The target was an endolysin, a kind of enzyme that bacteriophages use to break down bacterial cell walls, and the sequence used may be just one domain of it. The site was a mostly helical patch of small and hydrophobic side chains mixed with charged ones. The partner was a 94-residue minibinder, and every structure and outcome here was computed, with no binding measured in the lab.

Target sequence: MIPQALPRGGIPAALPPLIRHFEGLRLQPYLCPAGVPTIGYGHTGPRVTMAAPPITRRIAELWLIEDAEKACRQALVLSPILAGQNDRLAAIADFIFNLGAGRYRASTLRRRVDAGDWDGAREQLGRWVFGGGKKLPGLVLRRAAEAELI

Starting binder: MEELPGDSIKELLKDPEYRKVFEKFRKTLLRIMKKRAKKSGGKLTAEDQRKALEEFVEEMEKEAAKSGDDEPPGELVAIFVFRRFLERKIKKAE

The two are predicted to dock like this:
Amino acid sequence: MIPQALPRGGIPAALPPLIRHFEGLRLQPYLCPAGVPTIGYGHTGPRVTMAAPPITRRIAELWLIEDAEKACRQALVLSPILAGQNDRLAAIADFIFNLGAGRYRASTLRRRVDAGDWDGAREQLGRWVFGGGKKLPGLVLRRAAEAELI
Amino acid sequence: MEELPGDSIKELLKDPEYRKVFEKFRKTLLRIMKKRAKKSGGKLTAEDQRKALEEFVEEMEKEAAKSGDDEPPGELVAIFVFRRFLERKIKKAE
Repeated sequence: MIPQALPRGGIPAALPPLIRHFEGLRLQPYLCPAGVPTIGYGHTGPRVTMAAPPITRRIAELWLIEDAEKACRQALVLSPILAGQNDRLAAIADFIFNLGAGRYRASTLRRRVDAGDWDGAREQLGRWVFGGGKKLPGLVLRRAAEAELI
Repeated sequence: MEELPGDSIKELLKDPEYRKVFEKFRKTLLRIMKKRAKKSGGKLTAEDQRKALEEFVEEMEKEAAKSGDDEPPGELVAIFVFRRFLERKIKKAE
């Protein structure tokens, strides 16, 4: 099945490269560190199981775009100030993609963003670098890339 | 002068691969800026600097298009990050 052309002009240009770079591409299912079946560019969902067949790069790209659109919608619902601010939207949508809308909603980062306190938002991004109690170099780099877009 | 936690460009520069990519970008941008400075008598306004950044982005996008699927996603991230960093610096200097 060949996907139809996506009608979206609303995904910020920086967002797909961020996701591709930091998530990497896996065409077969794998378990993420939290034990969740994952495939493609960090794609999860009720249909993603460890028994899933391998996917094509085209399918991985389709799901990337769908997931990026969802992260952007979540970012704009939670922080409407991001509308029309494409680089900042990309940063926050990537954060949501990586760590979840719930963590963003509850975060001091969101409060800084909603107040238009961009220096504070960059500072808060830099705090989200731990996994399992350890500072992870991959998260440091991802948060740094997001912060530069703010 | 106050340093904020998470100075993100400095964090990226600690990574050897980002350092190498940013040095490549700095050299390319400097070449473009020197070319534009010669055309305008040796001085660059903020608008001239913005135009140089636009030309830089176009050149990098053309190189990415030639690579097709082989272009590393990290280099694309670096392009967007470098562009945004410089846009903020140009705006701050106005």

At the outset, the binder's first helix lay against target Val140, Ala144 and Glu148. Its fourth helix ran from target Arg20 and His21, past Pro17 and Ala14, to Asp87 and the end of the chain at Ile150. Each round made one or two substitutions in the working design, the best binder so far, and was judged against it.

Round 1 put glutamate in place of Arg88, on the binder's fourth helix, and predicted affinity fell sharply. The arginine, though near the positive target Arg122, had formed a salt bridge with target Glu148 and a hydrogen bond to its backbone. Glutamate held no steady contact, and binder Arg84 also lost its hydrogen bond to the backbone of target Leu149. An acid was probably a poor match for the negative Glu148.

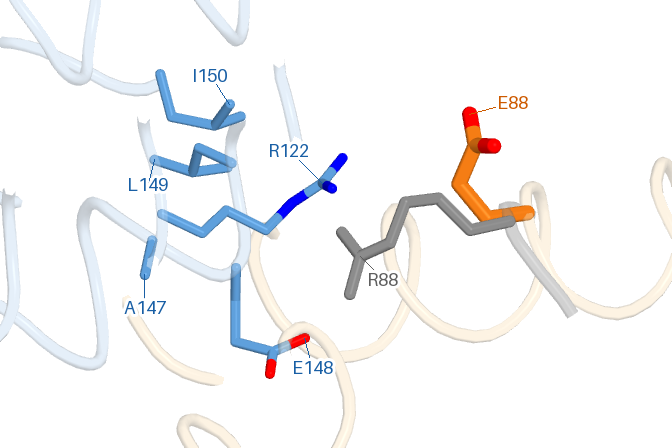
Glutamate in place of binder Arg88 near target Arg122 and Glu148, with the old side chain gray, the new one orange and target residues blue. These views use one predicted model apiece and draw its polar contacts as dashes; a bond that most other predictions lack is treated as absent in the text.

Round 2 tried tyrosine in place of binder Pro5 and tryptophan in place of Ile9, a pair predicted to be tolerated without gain. Loop position 5 had no steady hold on the target either way. On the first helix, tryptophan rested against target Glu148 as isoleucine had and kept the backbone hydrogen bond, which needs no particular side chain. The starting binder remained the working design.

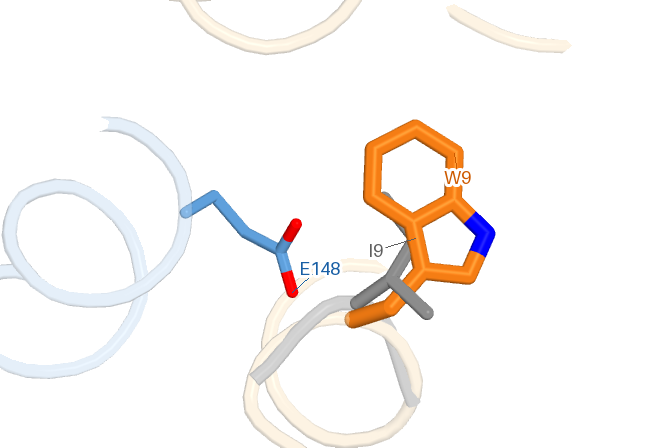
Tryptophan in place of binder Ile9, with target Glu148.

In round 3, phenylalanine in place of binder Leu76 was predicted to be very damaging. Leucine had sat against target Pro17 from the fourth helix, but the variant could not be placed on the target with confidence. A rigid aromatic ring may have been too bulky there.

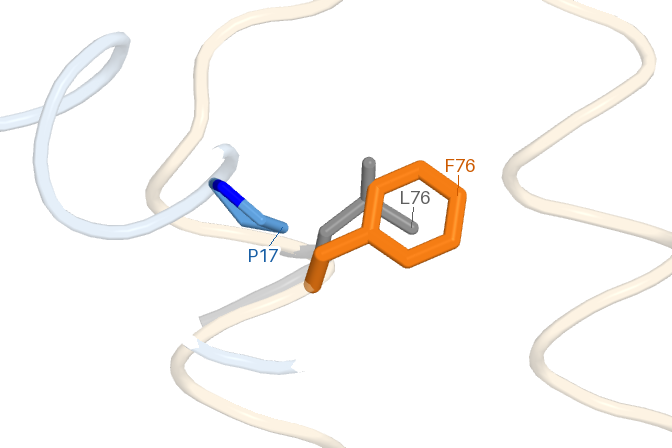
Phenylalanine in place of binder Leu76, overlaid on the earlier pose beside target Pro17.

Round 4 combined isoleucine in place of binder Leu12 with methionine in place of Phe80, and was expected to reduce affinity. Isoleucine kept the first helix's contact with target Ala144. Methionine, on the fourth helix, held on to target Ala14 but traded Ala13 for Leu18 and Leu149. Binder Arg84 gained a salt bridge to target Asp87, while binder Pro73 and Gly74 lost their hold around target Arg20 and His21. The helix may have shifted, though neither substitution could be blamed alone.

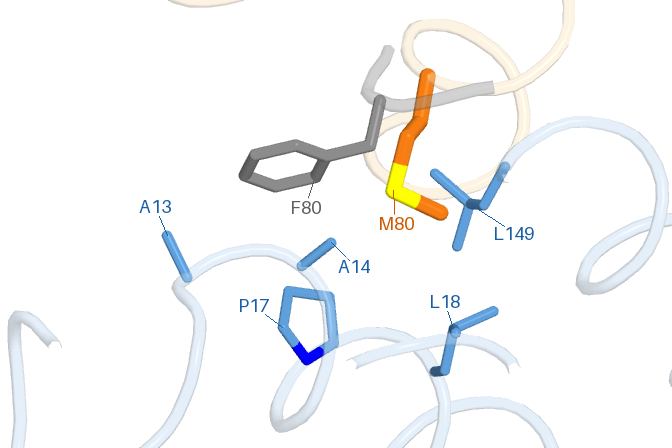
Methionine in place of binder Phe80, with target Ala13, Ala14, Leu18 and Leu149.

With alanine in place of both binder Leu4 and Val77 in round 5, predicted affinity dropped steeply, and no reliable pose emerged. Leu4 lay in a loop without steady target contact, whereas Val77 had nestled among target Pro17, Leu18 and His21. Shrinking the valine was the likelier cause, but it was never tested separately.

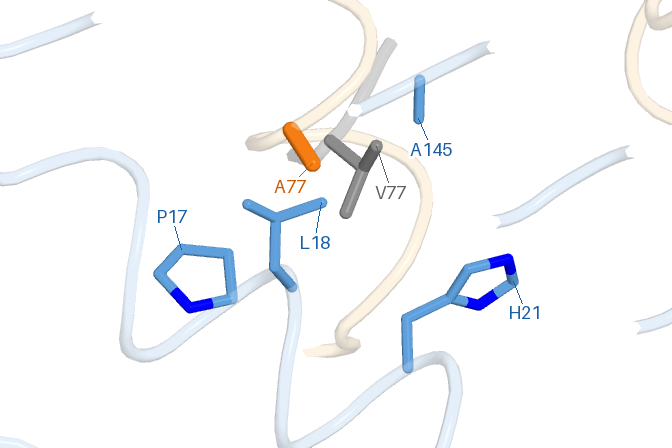
Alanine in place of binder Val77, overlaid on the earlier pose with target Pro17, Leu18 and His21.

Round 6, isoleucine in place of binder Phe80, was predicted to be very harmful. The ring had covered target Ala13 and Ala14, and the variant's position on the target was uncertain. Isoleucine branches close to the backbone, so it may have fitted awkwardly despite being hydrophobic too.

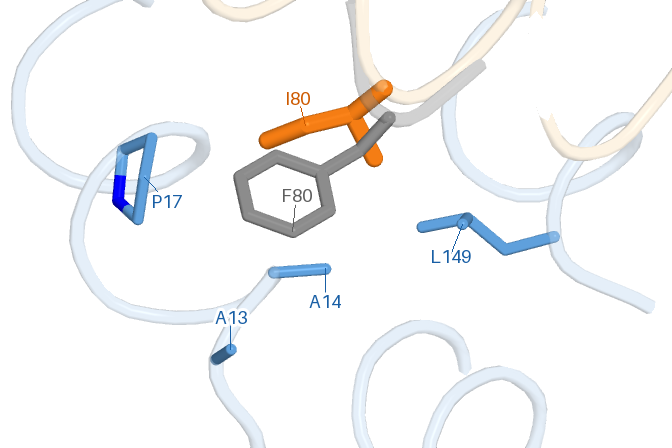
Isoleucine in place of binder Phe80, with target Ala13, Ala14, Pro17 and Leu149.

Round 7 brought histidine in place of binder Phe85, which was expected to enhance affinity. From the fourth helix, phenylalanine had only grazed target Glu148. Histidine settled against it and formed a hydrogen bond, plausibly because its ring nitrogens offered the carboxylate a partner that an all-carbon ring could not. This variant became the working design.

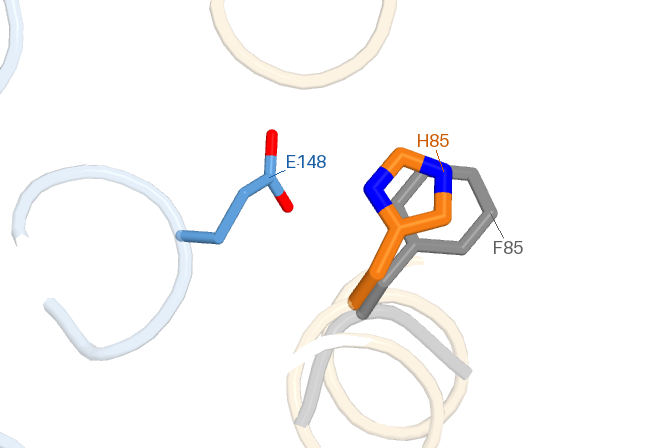
Histidine in place of binder Phe85, with target Glu148.

Isoleucine in place of binder Glu11, in round 8, left predicted affinity about level. Glutamate had leaned on target Val140 from the first helix, and isoleucine reached Ala144 as well. The hydrophobic match looked sensible but brought no clear benefit, and Glu11 stayed.

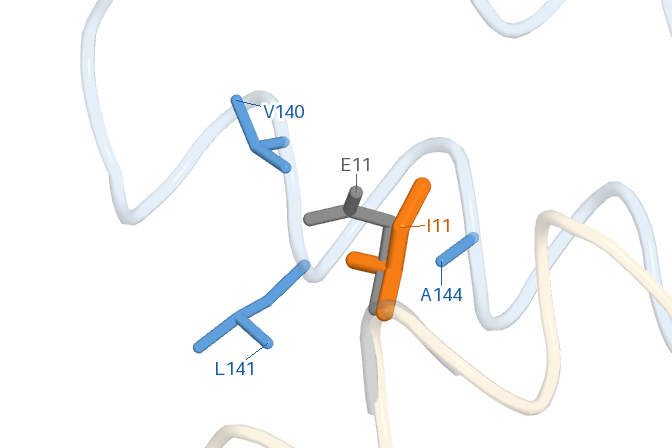
Isoleucine in place of binder Glu11, with target Val140, Leu141 and Ala144.

Round 9 tested lysine in place of binder His85, and predicted affinity fell. Lysine lost the hydrogen bond to target Glu148 and only brushed that residue, while binder Arg84 ended up near the like charge of target Arg122. Histidine's advantage over both phenylalanine and lysine suggested that a well-placed hydrogen bond mattered more here than a ring or positive charge alone.

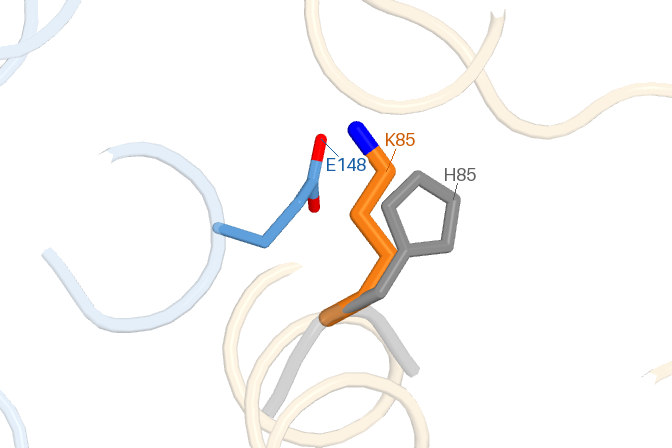
Lysine in place of binder His85, with target Glu148.

In round 10, tyrosine in place of binder Val81 and lysine in place of Arg83 were together predicted to be severely damaging. No trustworthy pose was found. On the fourth helix, valine had fitted against target Ala145 and Glu148, and arginine had formed a salt bridge with target Asp87. Tyrosine may have crowded a tight space, or the shorter lysine may have served that bridge poorly.

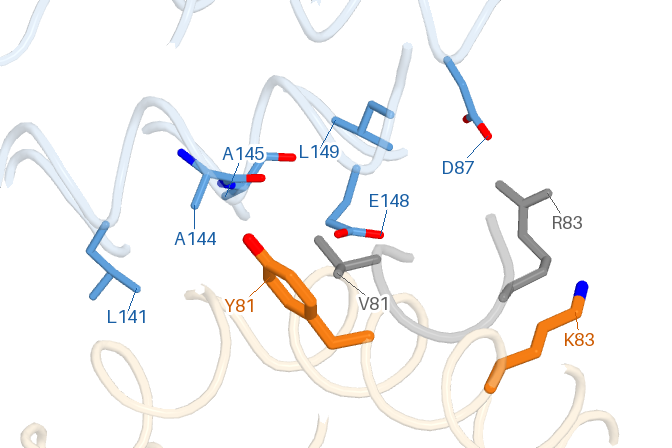
Tyrosine in place of binder Val81 and lysine in place of Arg83, with target Asp87, Ala145 and Glu148.

Round 11 put serine in place of binder Phe80 and was predicted to be harmless, though no improvement. The ring's cover of target Ala13 and Ala14 gave way to glancing contact with Ala14 and Leu149. The contacts did not explain why serine fared better than isoleucine had before His85 was added. Perhaps leaving this space open cost less than filling it with an ill-fitting shape. Phe80 was retained.

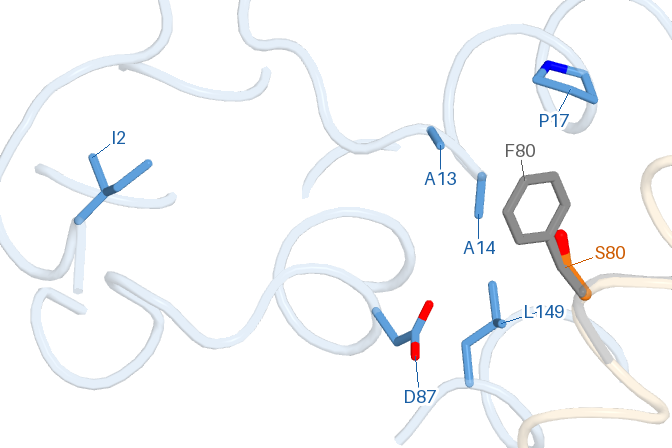
Serine in place of binder Phe80, with target Ala13, Ala14 and Leu149.

Round 12 paired serine in place of binder Thr45 with methionine in place of Gly74, and predicted affinity rose. Loop position 45 made no steady target contact before or after. Near the start of the fourth helix, glycine had by then only skimmed target His21, whereas methionine lay against it. That added packing was the likelier source of the gain, though it was not isolated. Both substitutions joined the working design.

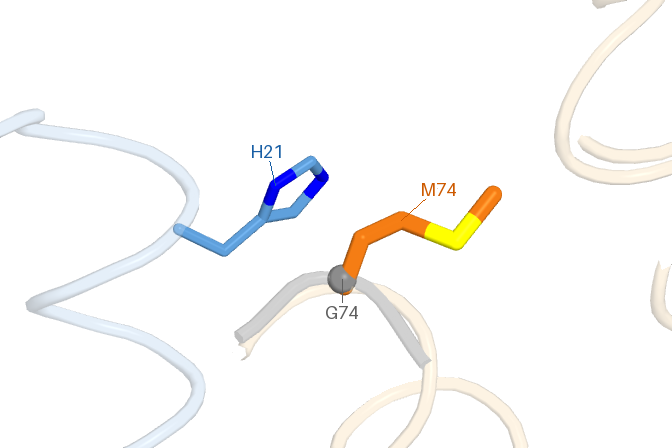
Methionine in place of binder Gly74, with target His21.

In round 13, glutamate in place of binder Leu76 was predicted to be tolerated. It preserved the contact with target Pro17 and added a salt bridge to target Arg20, yet gave no net gain, so leucine stayed. An exposed salt bridge may barely repay the water it displaces. The position seemed to accept flexible side chains more readily than phenylalanine's ring.

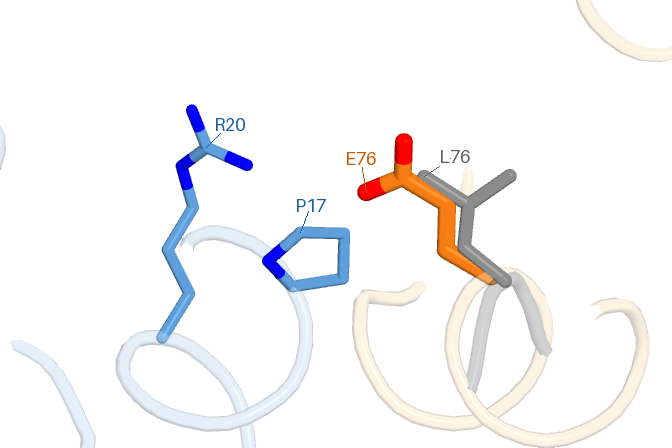
Glutamate in place of binder Leu76, with target Pro17 and Arg20.

Proline in place of binder Asp7, in round 14, was expected to reduce affinity greatly, and the variant had no dependable pose. Asp7 had no steady target contact in the working design, so lost contacts did not explain this. Proline may have distorted the start of the first helix, where binder Ser8 and Ile9 met target Glu148.

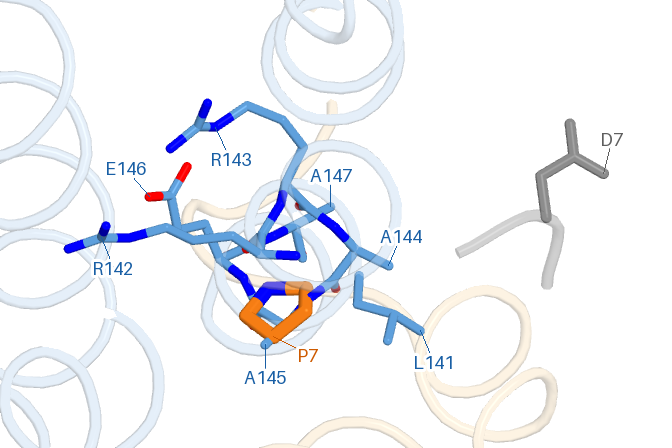
Proline in place of binder Asp7, overlaid on the earlier pose near target residues Leu141 to Ala147.

Round 15 returned to isoleucine in place of binder Glu11, and predicted affinity again hardly moved. This time the side chain exchanged target Val140 for Ala144. Neither contact seemed decisive at this position, and glutamate was kept.

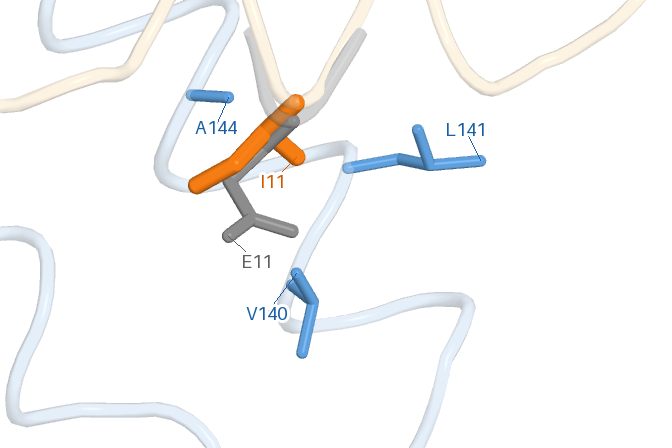
Isoleucine in place of binder Glu11, with target Val140, Leu141 and Ala144.

Round 16 introduced asparagine in place of binder Pro73 and aspartate in place of Met74, a combination predicted to be highly damaging. Asparagine still met target Arg20 and His21, and aspartate still met His21, so the contacts offered little explanation. Short polar side chains may have covered this patch less well, or losing proline may have loosened the start of the helix.

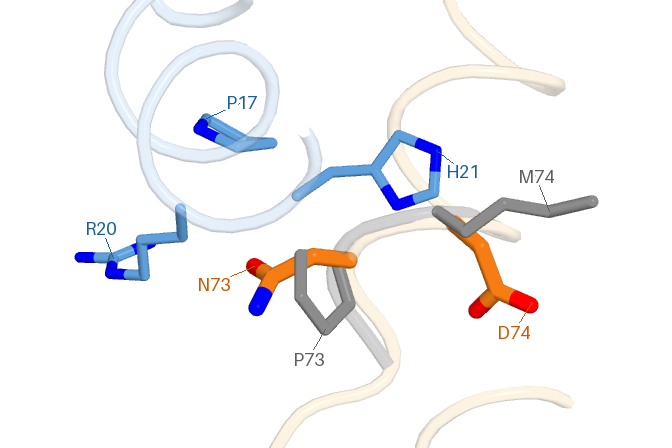
Asparagine in place of binder Pro73 and aspartate in place of Met74, with target Arg20 and His21.

With phenylalanine in place of binder Met74 and alanine in place of Arg88, round 17 saw predicted affinity plunge. Phenylalanine kept the contact with target His21. Alanine gave up the arginine's salt bridge and hydrogen bond to target Glu148 and its contact with Arg122, and binder His85 no longer nestled against Glu148. Round 1 pointed to the missing arginine as the main cause, although phenylalanine could have contributed.

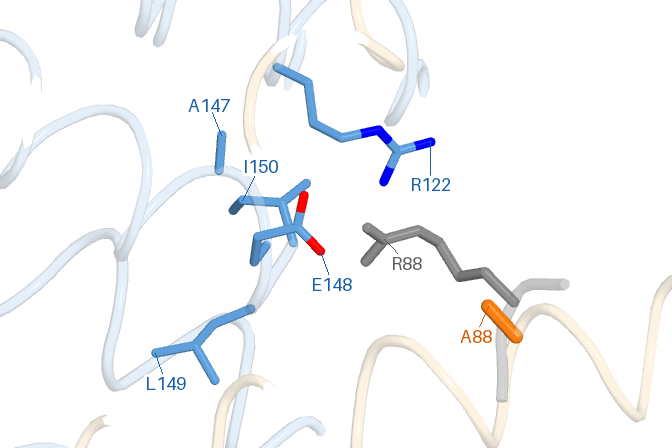
Alanine in place of binder Arg88, with target Arg122 and Glu148.

Round 18, glycine in place of binder Asp15, was predicted to be very harmful. In the loop after the first helix, aspartate had rested on target Leu141. Glycine made no steady contact, and binder His85 again lost its snug fit against target Glu148. A more flexible loop may have unsettled the wider interface.

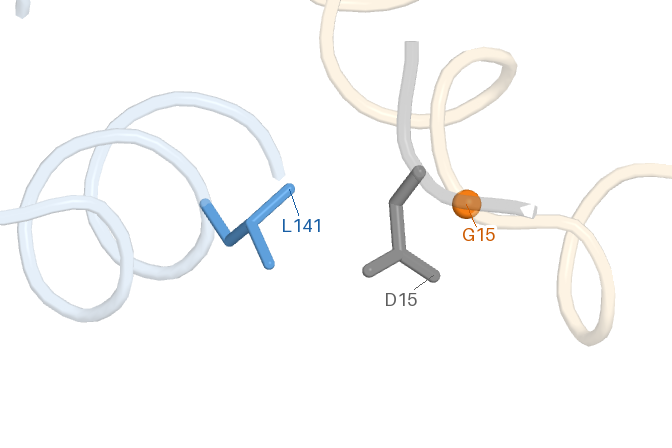
Glycine in place of binder Asp15, with target Leu141.

The best design overall came from round 12 and carried Ser45, Met74 and His85. Its predicted binding was far better than the starting binder's, and its interface was modelled with confidence.

Final binder: MEELPGDSIKELLKDPEYRKVFEKFRKTLLRIMKKRAKKSGGKLSAEDQRKALEEFVEEMEKEAAKSGDDEPPMELVAIFVFRRHLERKIKKAE

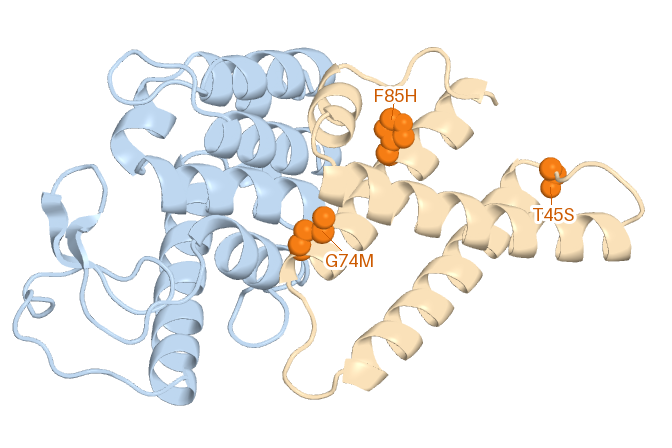
The final complex, with the target pale blue, the binder pale orange and the side chains that differ from the start as orange spheres.

On this target, the predictions favored above all a binder that surrounded Glu148, with arginine at binder position 88 for the salt bridge, histidine at 85 for a hydrogen bond, and Ser8 and Ile9 closing in from the first helix. Binder Arg84 bonded to the backbone of target Leu149 and Ile150, and binder Arg83 paired with target Asp87, though neither was tested alone.

Around target Pro17, Leu18, His21 and Ala145, the predictions favored nonpolar side chains of modest size: proline at binder position 73, methionine at 74, and valine at 77 and 81, all on evidence from paired substitutions. They also favored keeping binder Asp15 against target Leu141. Binder positions 9 and 11 were more forgiving, 76 took leucine or glutamate, and 80 took phenylalanine or serine. The choices they disfavored most clearly were losing binder Arg88, and putting lysine at 85, phenylalanine at 76, isoleucine at 80, proline at 7 or glycine at 15.